Editing a minibinder against a thioredoxin-like protein

The surface this binder covers is made mostly of loops, with a short stretch of helix, and it mixes aromatic and small nonpolar side chains with positively charged ones. It belongs to a thioredoxin-like fold domain-containing protein from Burkholderiales. Every structure and outcome here is predicted, and none comes from a binding measurement.

Target sequence: MAPATPTALPTPASLRGAAQAAAALGEPLVVMTTLAGCPYCDLVRNHHLLPMRRAGQVQAVQIDTRDRASNLQGFHGETTTPAEQAGVWKARFTPTVLFLGPQGQELAERLVGVAVADFYGEYLDTRLQEARKRLR

Starting binder, 79 residues: MTEVERRFEEKLAYYIADLSPEERRLAERIQREFFRTLDIERLRRMVAEASPDDRDIVQILLNIAEDLKSDGEFWRRAR

A model of the two together, with the target as the first chain:
Amino acid sequence: MAPATPTALPTPASLRGAAQAAAALGEPLVVMTTLAGCPYCDLVRNHHLLPMRRAGQVQAVQIDTRDRASNLQGFHGETTTPAEQAGVWKARFTPTVLFLGPQGQELAERLVGVAVADFYGEYLDTRLQEARKRLR
Amino acid sequence: MTEVERRFEEKLAYYIADLSPEERRLAERIQREFFRTLDIERLRRMVAEASPDDRDIVQILLNIAEDLKSDGEFWRRAR
């Protein structure tokens, strides 16, 4: 049976755990906020984050901003939900892409929405370089 | 509705958000002012000066304005 091609990034059980694992590799944890039926979310995920993740170039996860049911461990060990955590970040729009260190600190300016779609890869690469420098 | 307004609304529809009535009123106010002036630099200043609660809304509106500007032929005609 052939495996299905994934159309979603993983949702972590623990933000702290995922961010610490990424930092051990010298990488930020890249978090994309998402919702079903969000065309710019599909663009960022399918054209950028999923291919990069498959190539081992990014440590990317997603959270659904309307998910009030799933347990999520926050950066201080607290139990939260994806929806509540998006509220803490004030990430009102999808997609929002955050570049997080092992303590939940933002290592580069978040990407809110998609400005000029043709340039999104460059926006992403610039943020990743900045975040990696701060982890060194 | 002008072509700028129409295209702006089309692009805005690609974003999904749960905005409060207050947040919606803010977005509408900024949109009306932008439609009158087409002043992207004013939007950039608004993002820089926005409170944390307002910043993402203004940033989304700026994103759309910049996307429209990136179509140089359209933007020159709209001004």
């Amino acid at each position: 049976m052939a495996p299905a091609t994934p159309t979603a990034l993983p949702t972590p059980a623990s933000l702290r755990g995922a961010a610490q694992a990424a930092a051990a590799l010298g990488e930020p944890l890249v978090v994309m906020t998402t919702l079903a039926g969000c065309p710019y979310c599909d663009l960022v995920r399918n054209h950028h984050l999923l291919p990069m993740r498959r190539a081992g170039q990014v440590q990317a996860v997603q959270i659904d901003t309307r998910d009030r049911a799933s347990n999520l461990q926050g950066f201080h060990g607290e139990t939260t939900t994806p929806a509540e955590q998006a509220g803490v970040w004030k990430a009102r729009f999808t997609p929002t892409v955050l570049f997080l260190g092992p303590q939940g600190q933002e290592l580069a300016e978040r990407l809110v929405g998609v400005a000029v779609a043709d340039f999104y890869g460059e926006y992403l690469d610039t943020r990743l370089q900045e975040a990696r420098k701060r982890l060194r | 509705m002008t072509e700028v307004e129409r295209r702006f609304e089309e692009k805005l529809a690609y974003y999904i958000a749960d905005l409060s009535p207050e947040e919606r009123r803010l977005a509408e106010r900024i949109q009306r002012e932008f439609f009158r002036t087409l002043d992207i630099e004013r939007l950039r200043r608004m993002v820089a000066e926005a409170s944390p609660d307002d910043r993402d809304i203004v940033q989304i509106l700026l994103n759309i304005a910049e996307d429209l500007k990136s179509d140089g032929e359209f933007w020159r005609r709209a001004r």

All edits are to the binder, and residues are the binder's unless marked as the target's. Each variant is made from and compared with the baseline, the best design so far, which at first is the starting binder.

Variant 1 changes Y to Q at position 14, I to F at 16, A to I at 17 and N to Y at 63. Y14 rests on target P39 and Y40, I16 on target L35, G37 and C38, and A17 on target F93. N63 hydrogen-bonds to the backbone of target V112 and touches target V114 and A115. Do these edits enhance predicted binding?

Result: No, it is greatly diminished, and the binder cannot be placed reliably. Three side chains grow, so crowding is plausible, but no single edit can be blamed.

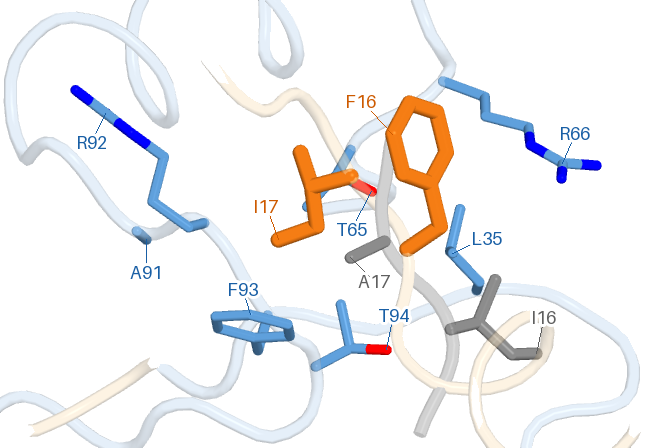
I to F at position 16 and A to I at 17 near target L35, R66 and F93, with old side chains gray, new ones orange and target residues blue. Each close-up shows one of several predicted models, with close polar atoms joined by dashes; some don't hold up in repeat predictions, and the text doesn't count them.

Variant 2 changes Q to V at position 59 and I to D at 60, both in helix 4. Q59 grazes target V112, while I60 sits against target F93 and V112. Does this reduce the binder's predicted hold?

Result: Yes, sharply, leaving its position uncertain. A likely cause is the aspartate, since a charge pays heavily to shed water against nonpolar side chains.

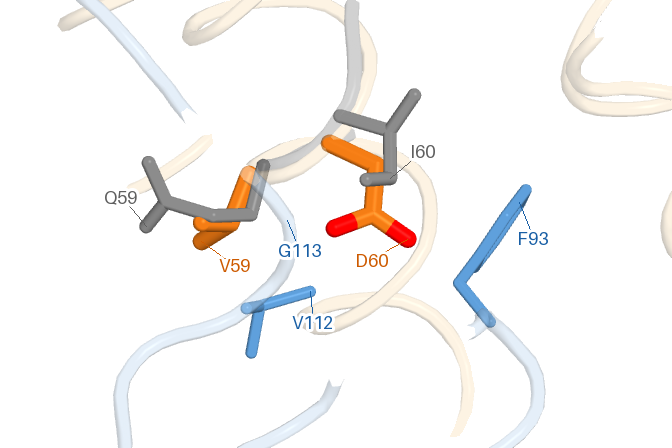
I to D at position 60 and Q to V at 59, with target F93, V112 and G113.

Variant 3 changes I to Y at position 16 and I to E at 57. I16, in the loop after helix 1, covers target L35, G37 and C38, and I57 in helix 4 meets target F93. Which direction does predicted binding move?

Result: Far downward, with no dependable arrangement of the complex. Glutamate probably suits the phenyl ring of target F93 poorly, though the bulkier tyrosine may contribute.

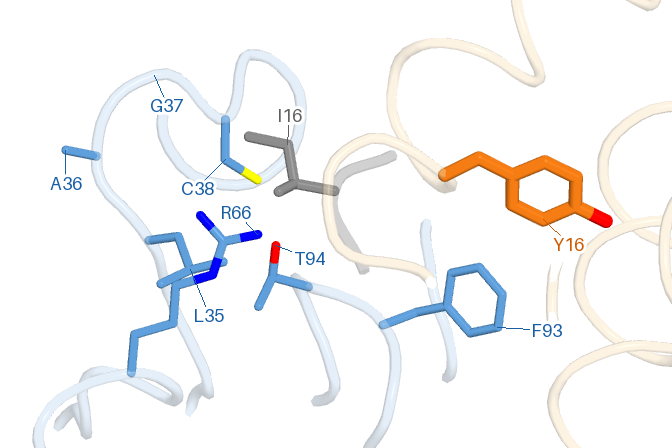
I to Y at position 16, with target L35, G37 and C38.

Variant 4 changes Y to H at position 14 and I to R at 16. Y14, in helix 1, contacts target P39 and Y40, next to the target L35, G37 and C38 patch under I16. Is modelled binding enhanced?

Result: No, it is essentially unaltered, and the baseline stays. H14 keeps only target Y40, R16 finds no lasting partner, and A17 leaves target F93. That these losses cost so little suggests this edge of the interface is forgiving.

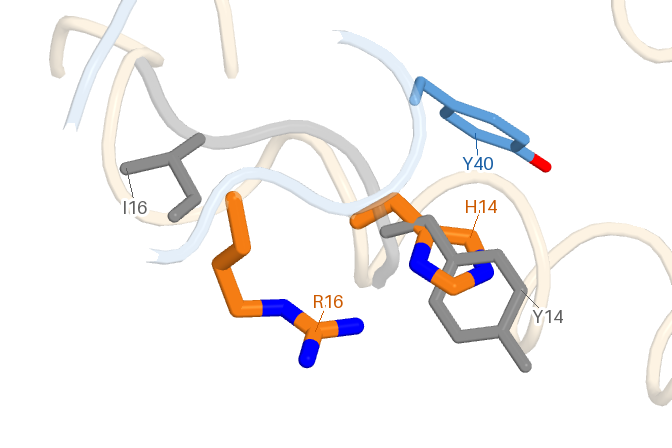
I to R at position 16 and Y to H at 14, with target Y40.

Variant 5 changes K to R at position 11, Y to I at 15, A to L at 17 and N to F at 63. K11 brushes target Y40, and A17 touches target F93. Y15 lies against target Y40, F93 and G113 and hydrogen-bonds to the target backbone at V114, as N63 does at V112. Is the predicted hold reduced?

Result: Yes, severely, and no clear binding mode emerges. Neither isoleucine nor phenylalanine has a side chain that can make those hydrogen bonds, which may explain the loss, although the edits are not separated.

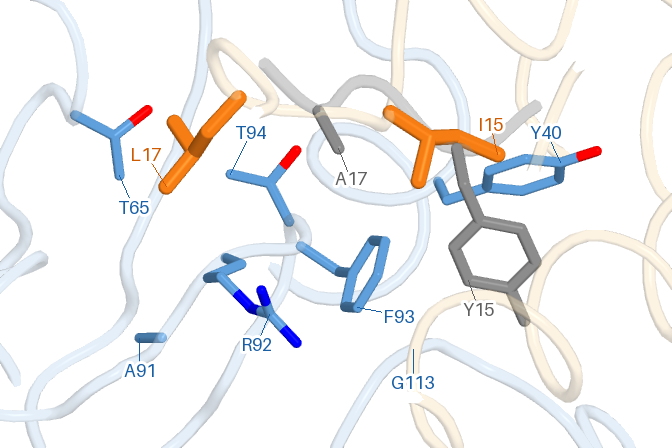
Y to I at position 15 and A to L at 17, with target Y40, F93 and G113.

Variant 6 changes I to M at position 16 and D to Y at 56. I16 touches target L35, G37 and C38. D56, in helix 4, lies against target F93 and V112 and forms a salt bridge with target R110. Which way does computed binding move?

Result: Steeply downward, with the placement in doubt. Position 16 accepts arginine in variant 4, so suspicion falls on position 56, where a large neutral ring replaces a small acid.

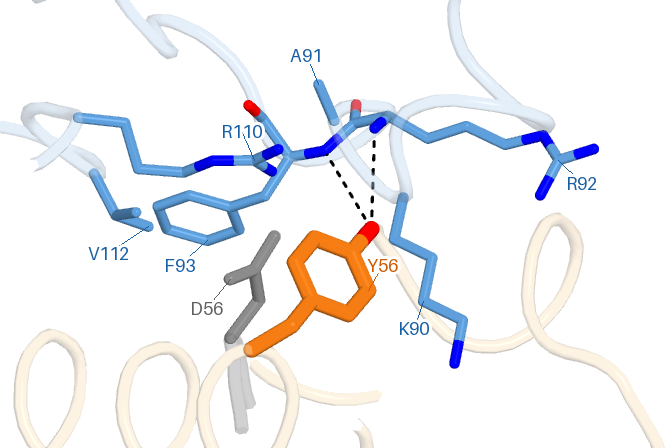
D to Y at position 56, with target F93, R110 and V112.

Variant 7 changes D to E at position 18 and I to E at 60. Loop residue D18 forms a salt bridge with target R66, and I60 contacts target F93 and V112. Does the pair enhance predicted binding?

Result: No, it is much diminished, and the contacts are too uncertain to read. As in variant 2, an acid faces a nonpolar patch. That seems the likelier cause, though lengthening residue 18 could also strain its salt bridge.

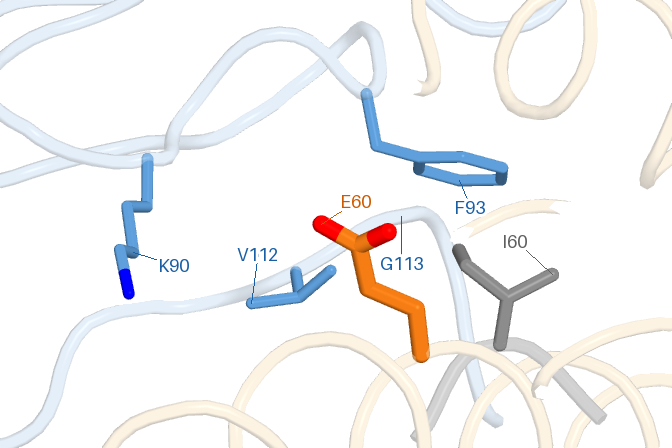
I to E at position 60, with target F93, V112 and G113.

Variant 8 changes only I to L at position 60, the residue against target F93 and V112. Does this loosen the modelled hold?

Result: Yes, the hold is reduced, though less than in the variants with an acid here, and the binder's placement is unsure. Leucine has the same size and nonpolar character but branches one carbon further out, so shape appears to matter in this baseline.

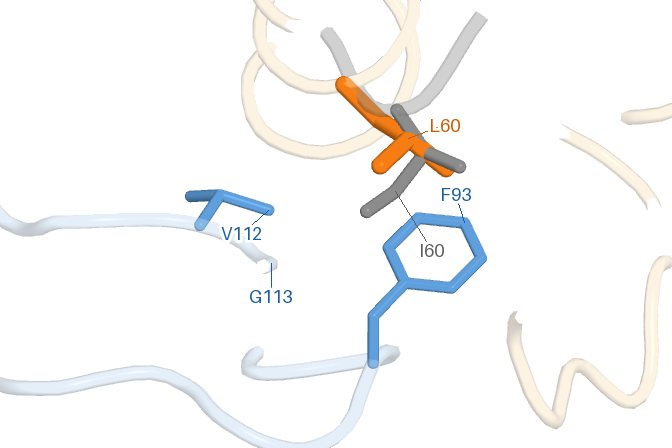
I to L at position 60, with target F93, V112 and G113.

Variant 9 changes I to Y at position 16, A to Q at 17, N to M at 63 and D to I at 67. I16 covers target L35, G37 and C38, and A17 meets target F93. N63 bonds to the backbone of target V112, and D67 skims target Y40 and A115. Where does predicted binding go?

Result: Downward, without a trustworthy model of the interface. Methionine cannot replace the amide of N63 as a hydrogen-bond partner, which is one possible cause among several.

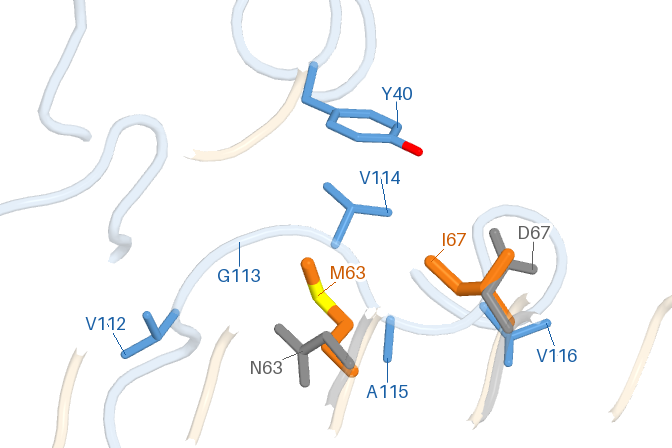
N to M at position 63 and D to I at 67, with target Y40, V112 and A115.

Variant 10 changes E to D at position 23 in helix 2, where E23 forms a salt bridge with target R92. Is predicted binding enhanced?

Result: Yes, it is enhanced, and this variant becomes the baseline. D23 keeps the salt bridge, the backbone of D53 now hydrogen-bonds to target R92, and D56 both touches that arginine and bonds to its backbone. Meanwhile Y14 loses target P39, and Y15 loses target G113 and its bond to target V114. The shorter acid may draw the arginine closer to the start of helix 4, a gain that seems to outweigh those losses.

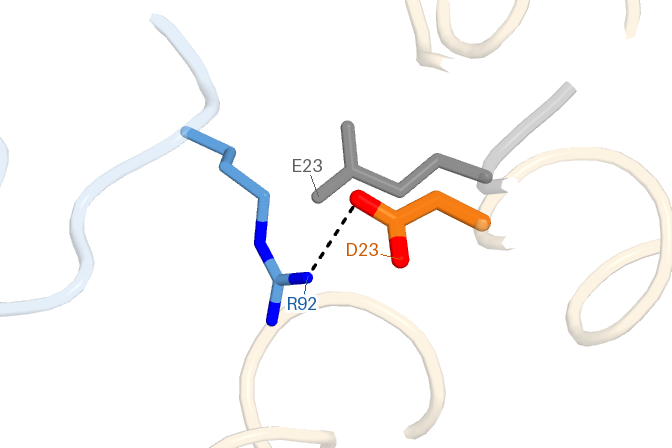
E to D at position 23, with target R92.

Variant 11 changes D to H at position 56. D56 now lies against target R92, F93 and V112, holding the arginine by a salt bridge and a hydrogen bond to its backbone. Does the edit reduce the computed hold?

Result: Yes, drastically, and the binder has no settled position. This lone edit shows that position 56 matters, probably because a larger, mostly neutral ring cannot pair with arginine as a compact carboxylate does.

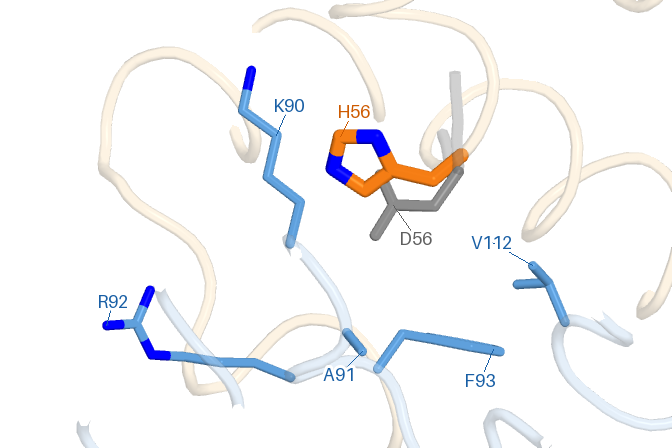
D to H at position 56, with target R92, F93 and V112.

Variant 12 changes D to V at position 54, D to W at 56, I to V at 60 and N to I at 63. D54 only grazes target R92, which D56 grips. I60 meets target F93 and V112, and N63 bonds to the backbone of target V112 and touches target A115. Which direction does modelled binding move?

Result: Far downward, with no reliable docking. The loss of D56 could be enough, judging by variant 11, and the hydrogen-bonding amide at 63 goes too. A more hydrophobic surface is apparently no substitute for these polar pairings.

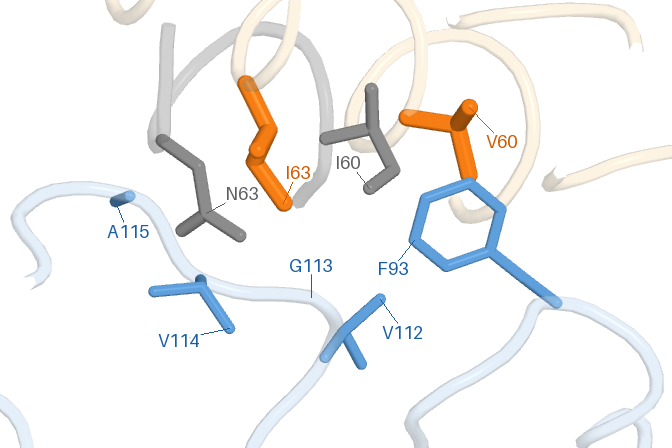
N to I at position 63 and I to V at 60, with target F93, V112 and A115.

Variant 13 changes Y to D at position 14, where the tyrosine now rests on target Y40 alone. Is computed binding enhanced?

Result: No, it is essentially unaltered, and the baseline is kept. D14 makes no persistent contact with the target, so the aromatic ring seems dispensable, in agreement with variant 4.

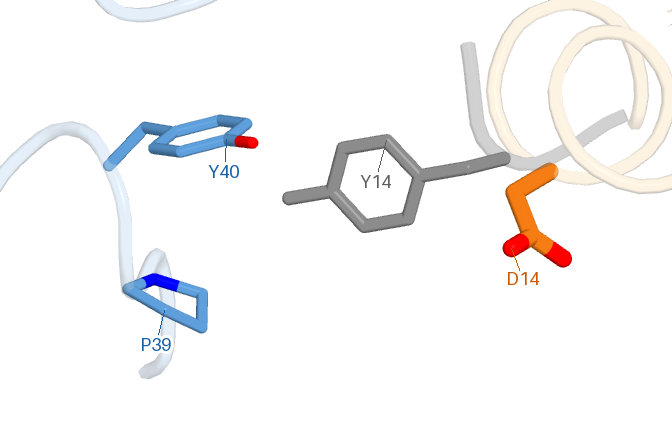
Y to D at position 14, with target P39 and Y40.

Variant 14 changes A to I at position 27 and I to L at 60. A27, in helix 2, has no regular contact with the target, while I60 sits on target F93 and V112. Is the predicted hold reduced?

Result: No, it becomes firmer, and both edits enter the baseline. L60 contacts target F93, and I27 stays off the interface. Y14 regains target P39, and Y15 recovers target G113 and its bond to the backbone of target V114. Leucine alone is unfavorable in variant 8, so its effect seems to depend on context. I27 may adjust the binder's internal packing, or D23 may have shifted the fit, but no variant separates these possibilities.

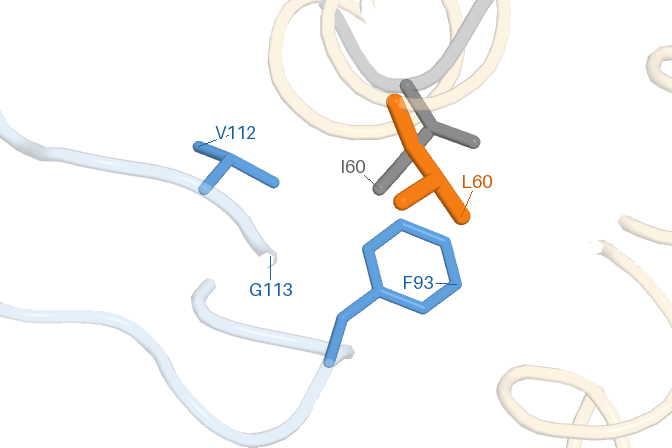
I to L at position 60, with target F93, V112 and G113.

Variant 15 changes Y to E at position 14, D to A at 56, L to I at 60 and N to F at 63. Y14 touches target P39 and Y40, D56 pairs with target R92, L60 meets target F93, and N63 bonds to the backbone of target V112. Which way does predicted binding go?

Result: Sharply downward, leaving the complex poorly defined. Position 14 has already tolerated an acid, so removal of the polar groups at 56 and 63 is the more probable cause.

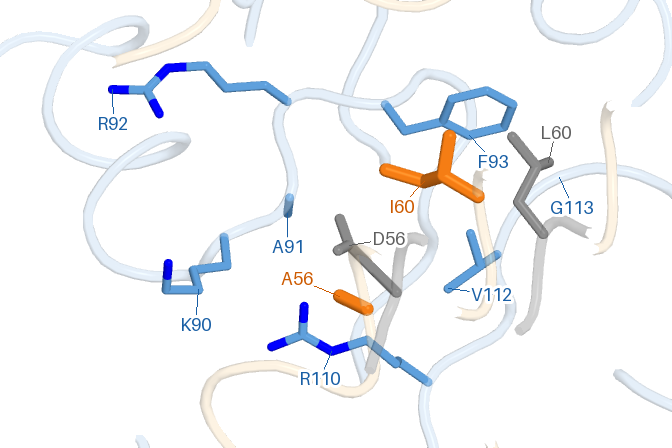
D to A at position 56 and L to I at 60, with target R92, F93 and V112.

Variant 16 changes Y to D at position 14, F to Y at 35, E to L at 66 and F to L at 74. Y14 lies on target P39 and Y40, and E66 in helix 4 just reaches target V116. F35 in helix 2 and F74 in helix 5 make no lasting target contact. Do these edits enhance modelled binding?

Result: Yes, it is enhanced, and all four join the baseline. D14 retains target P39 and Y40, L66 still only brushes target V116, and Y35 and L74 remain off the interface. I16 picks up target L35 and C38 again, and A17 returns to target F93 as Y15 leaves it. The loop may be seated better, but the contacts do not reveal which edit is responsible, and D14 alone makes little difference in variant 13.

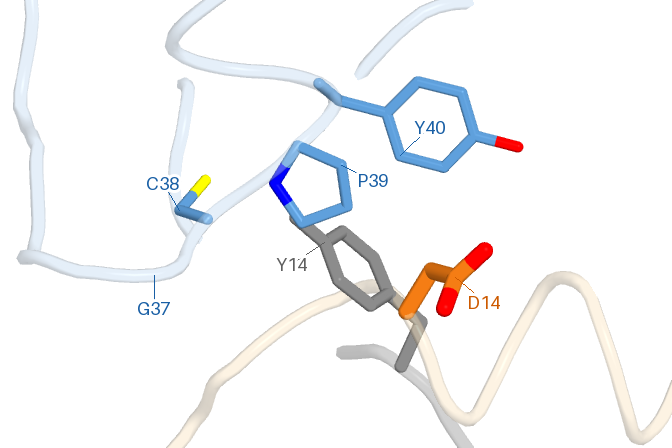
Y to D at position 14, with target G37, C38, P39 and Y40.

Variant 17 changes D to M at position 18, L to A at 19, D to E at 23 and I to M at 57. D18 and D23 form salt bridges with target R66 and R92 respectively. L19 and I57 both lean on target F93, and I57 also touches target R92. Does the expected hold weaken?

Result: Yes, greatly, and the binder's location becomes unclear. The edits remove one acid, undo the favorable shortening of another and alter the packing around target F93, so several losses may add up.

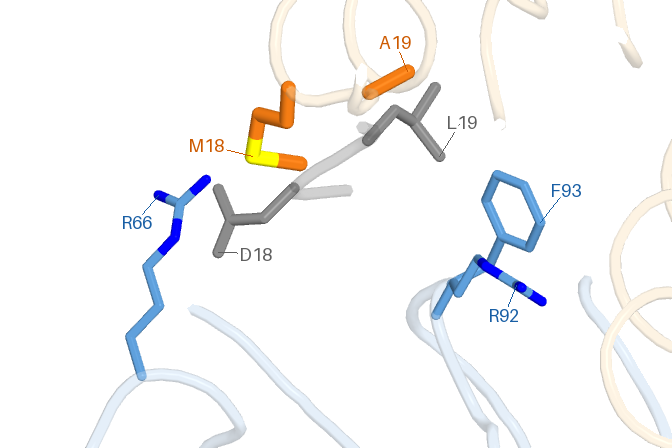
D to M at position 18 and L to A at 19, with target R66, R92 and F93.

Variant 18 changes L to Y at position 19, a loop residue that rests on target F93. Which direction does predicted binding move?

Result: Far downward. Y19 still touches target F93, but D56 loses both its salt bridge and its hydrogen bond with target R92 and pairs with target R110 instead. The larger ring probably disturbs the neighboring network even while keeping its own contact.

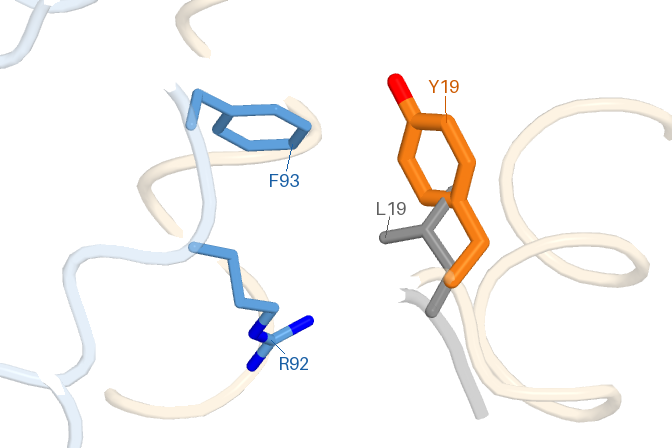
L to Y at position 19, with target R92 and F93.

The best design overall is variant 16, predicted to bind far better than the start and with a confidently modelled interface. It carries Y to D at position 14, E to D at 23, A to I at 27, F to Y at 35, I to L at 60, E to L at 66 and F to L at 74.

Final sequence: MTEVERRFEEKLADYIADLSPEDRRLIERIQREFYRTLDIERLRRMVAEASPDDRDIVQLLLNIALDLKSDGELWRRAR

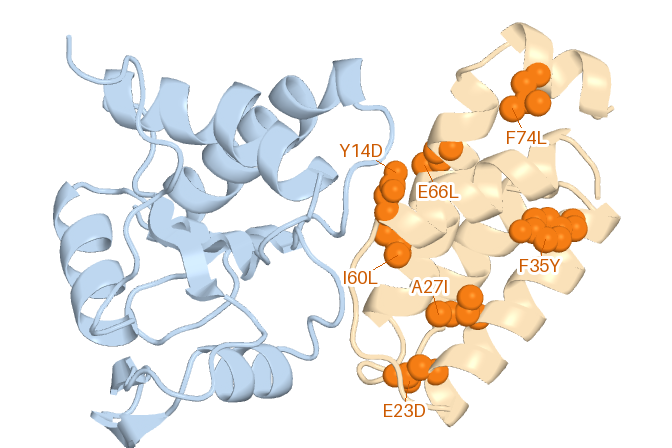
The whole final complex, with the target pale blue, the binder pale orange and the side chains that differ from the start as orange spheres.

The predictions favor a binder built around target R92 and F93. For the arginine they favor short acids at positions 23 and 56, each supported by a single-edit variant. For the phenylalanine they favor aliphatic side chains at 19, 57 and 60, with the choice of leucine or isoleucine at 60 depending on the rest of the binder.

Around this center, Y15 and N63 hydrogen-bond to the target backbone at V114 and V112, while D18 and D53 pair with target R66 and K90. These look worth keeping, though none is tested alone. Positions 14 and 16 appear more tolerant, and positions outside the interface may help in combination with other edits.

The predictions disfavor replacing D56, putting acids at 57 or 60 and enlarging L19 to tyrosine. Every variant that trades the amide of N63 for a hydrophobic or aromatic side chain is also predicted to bind less well.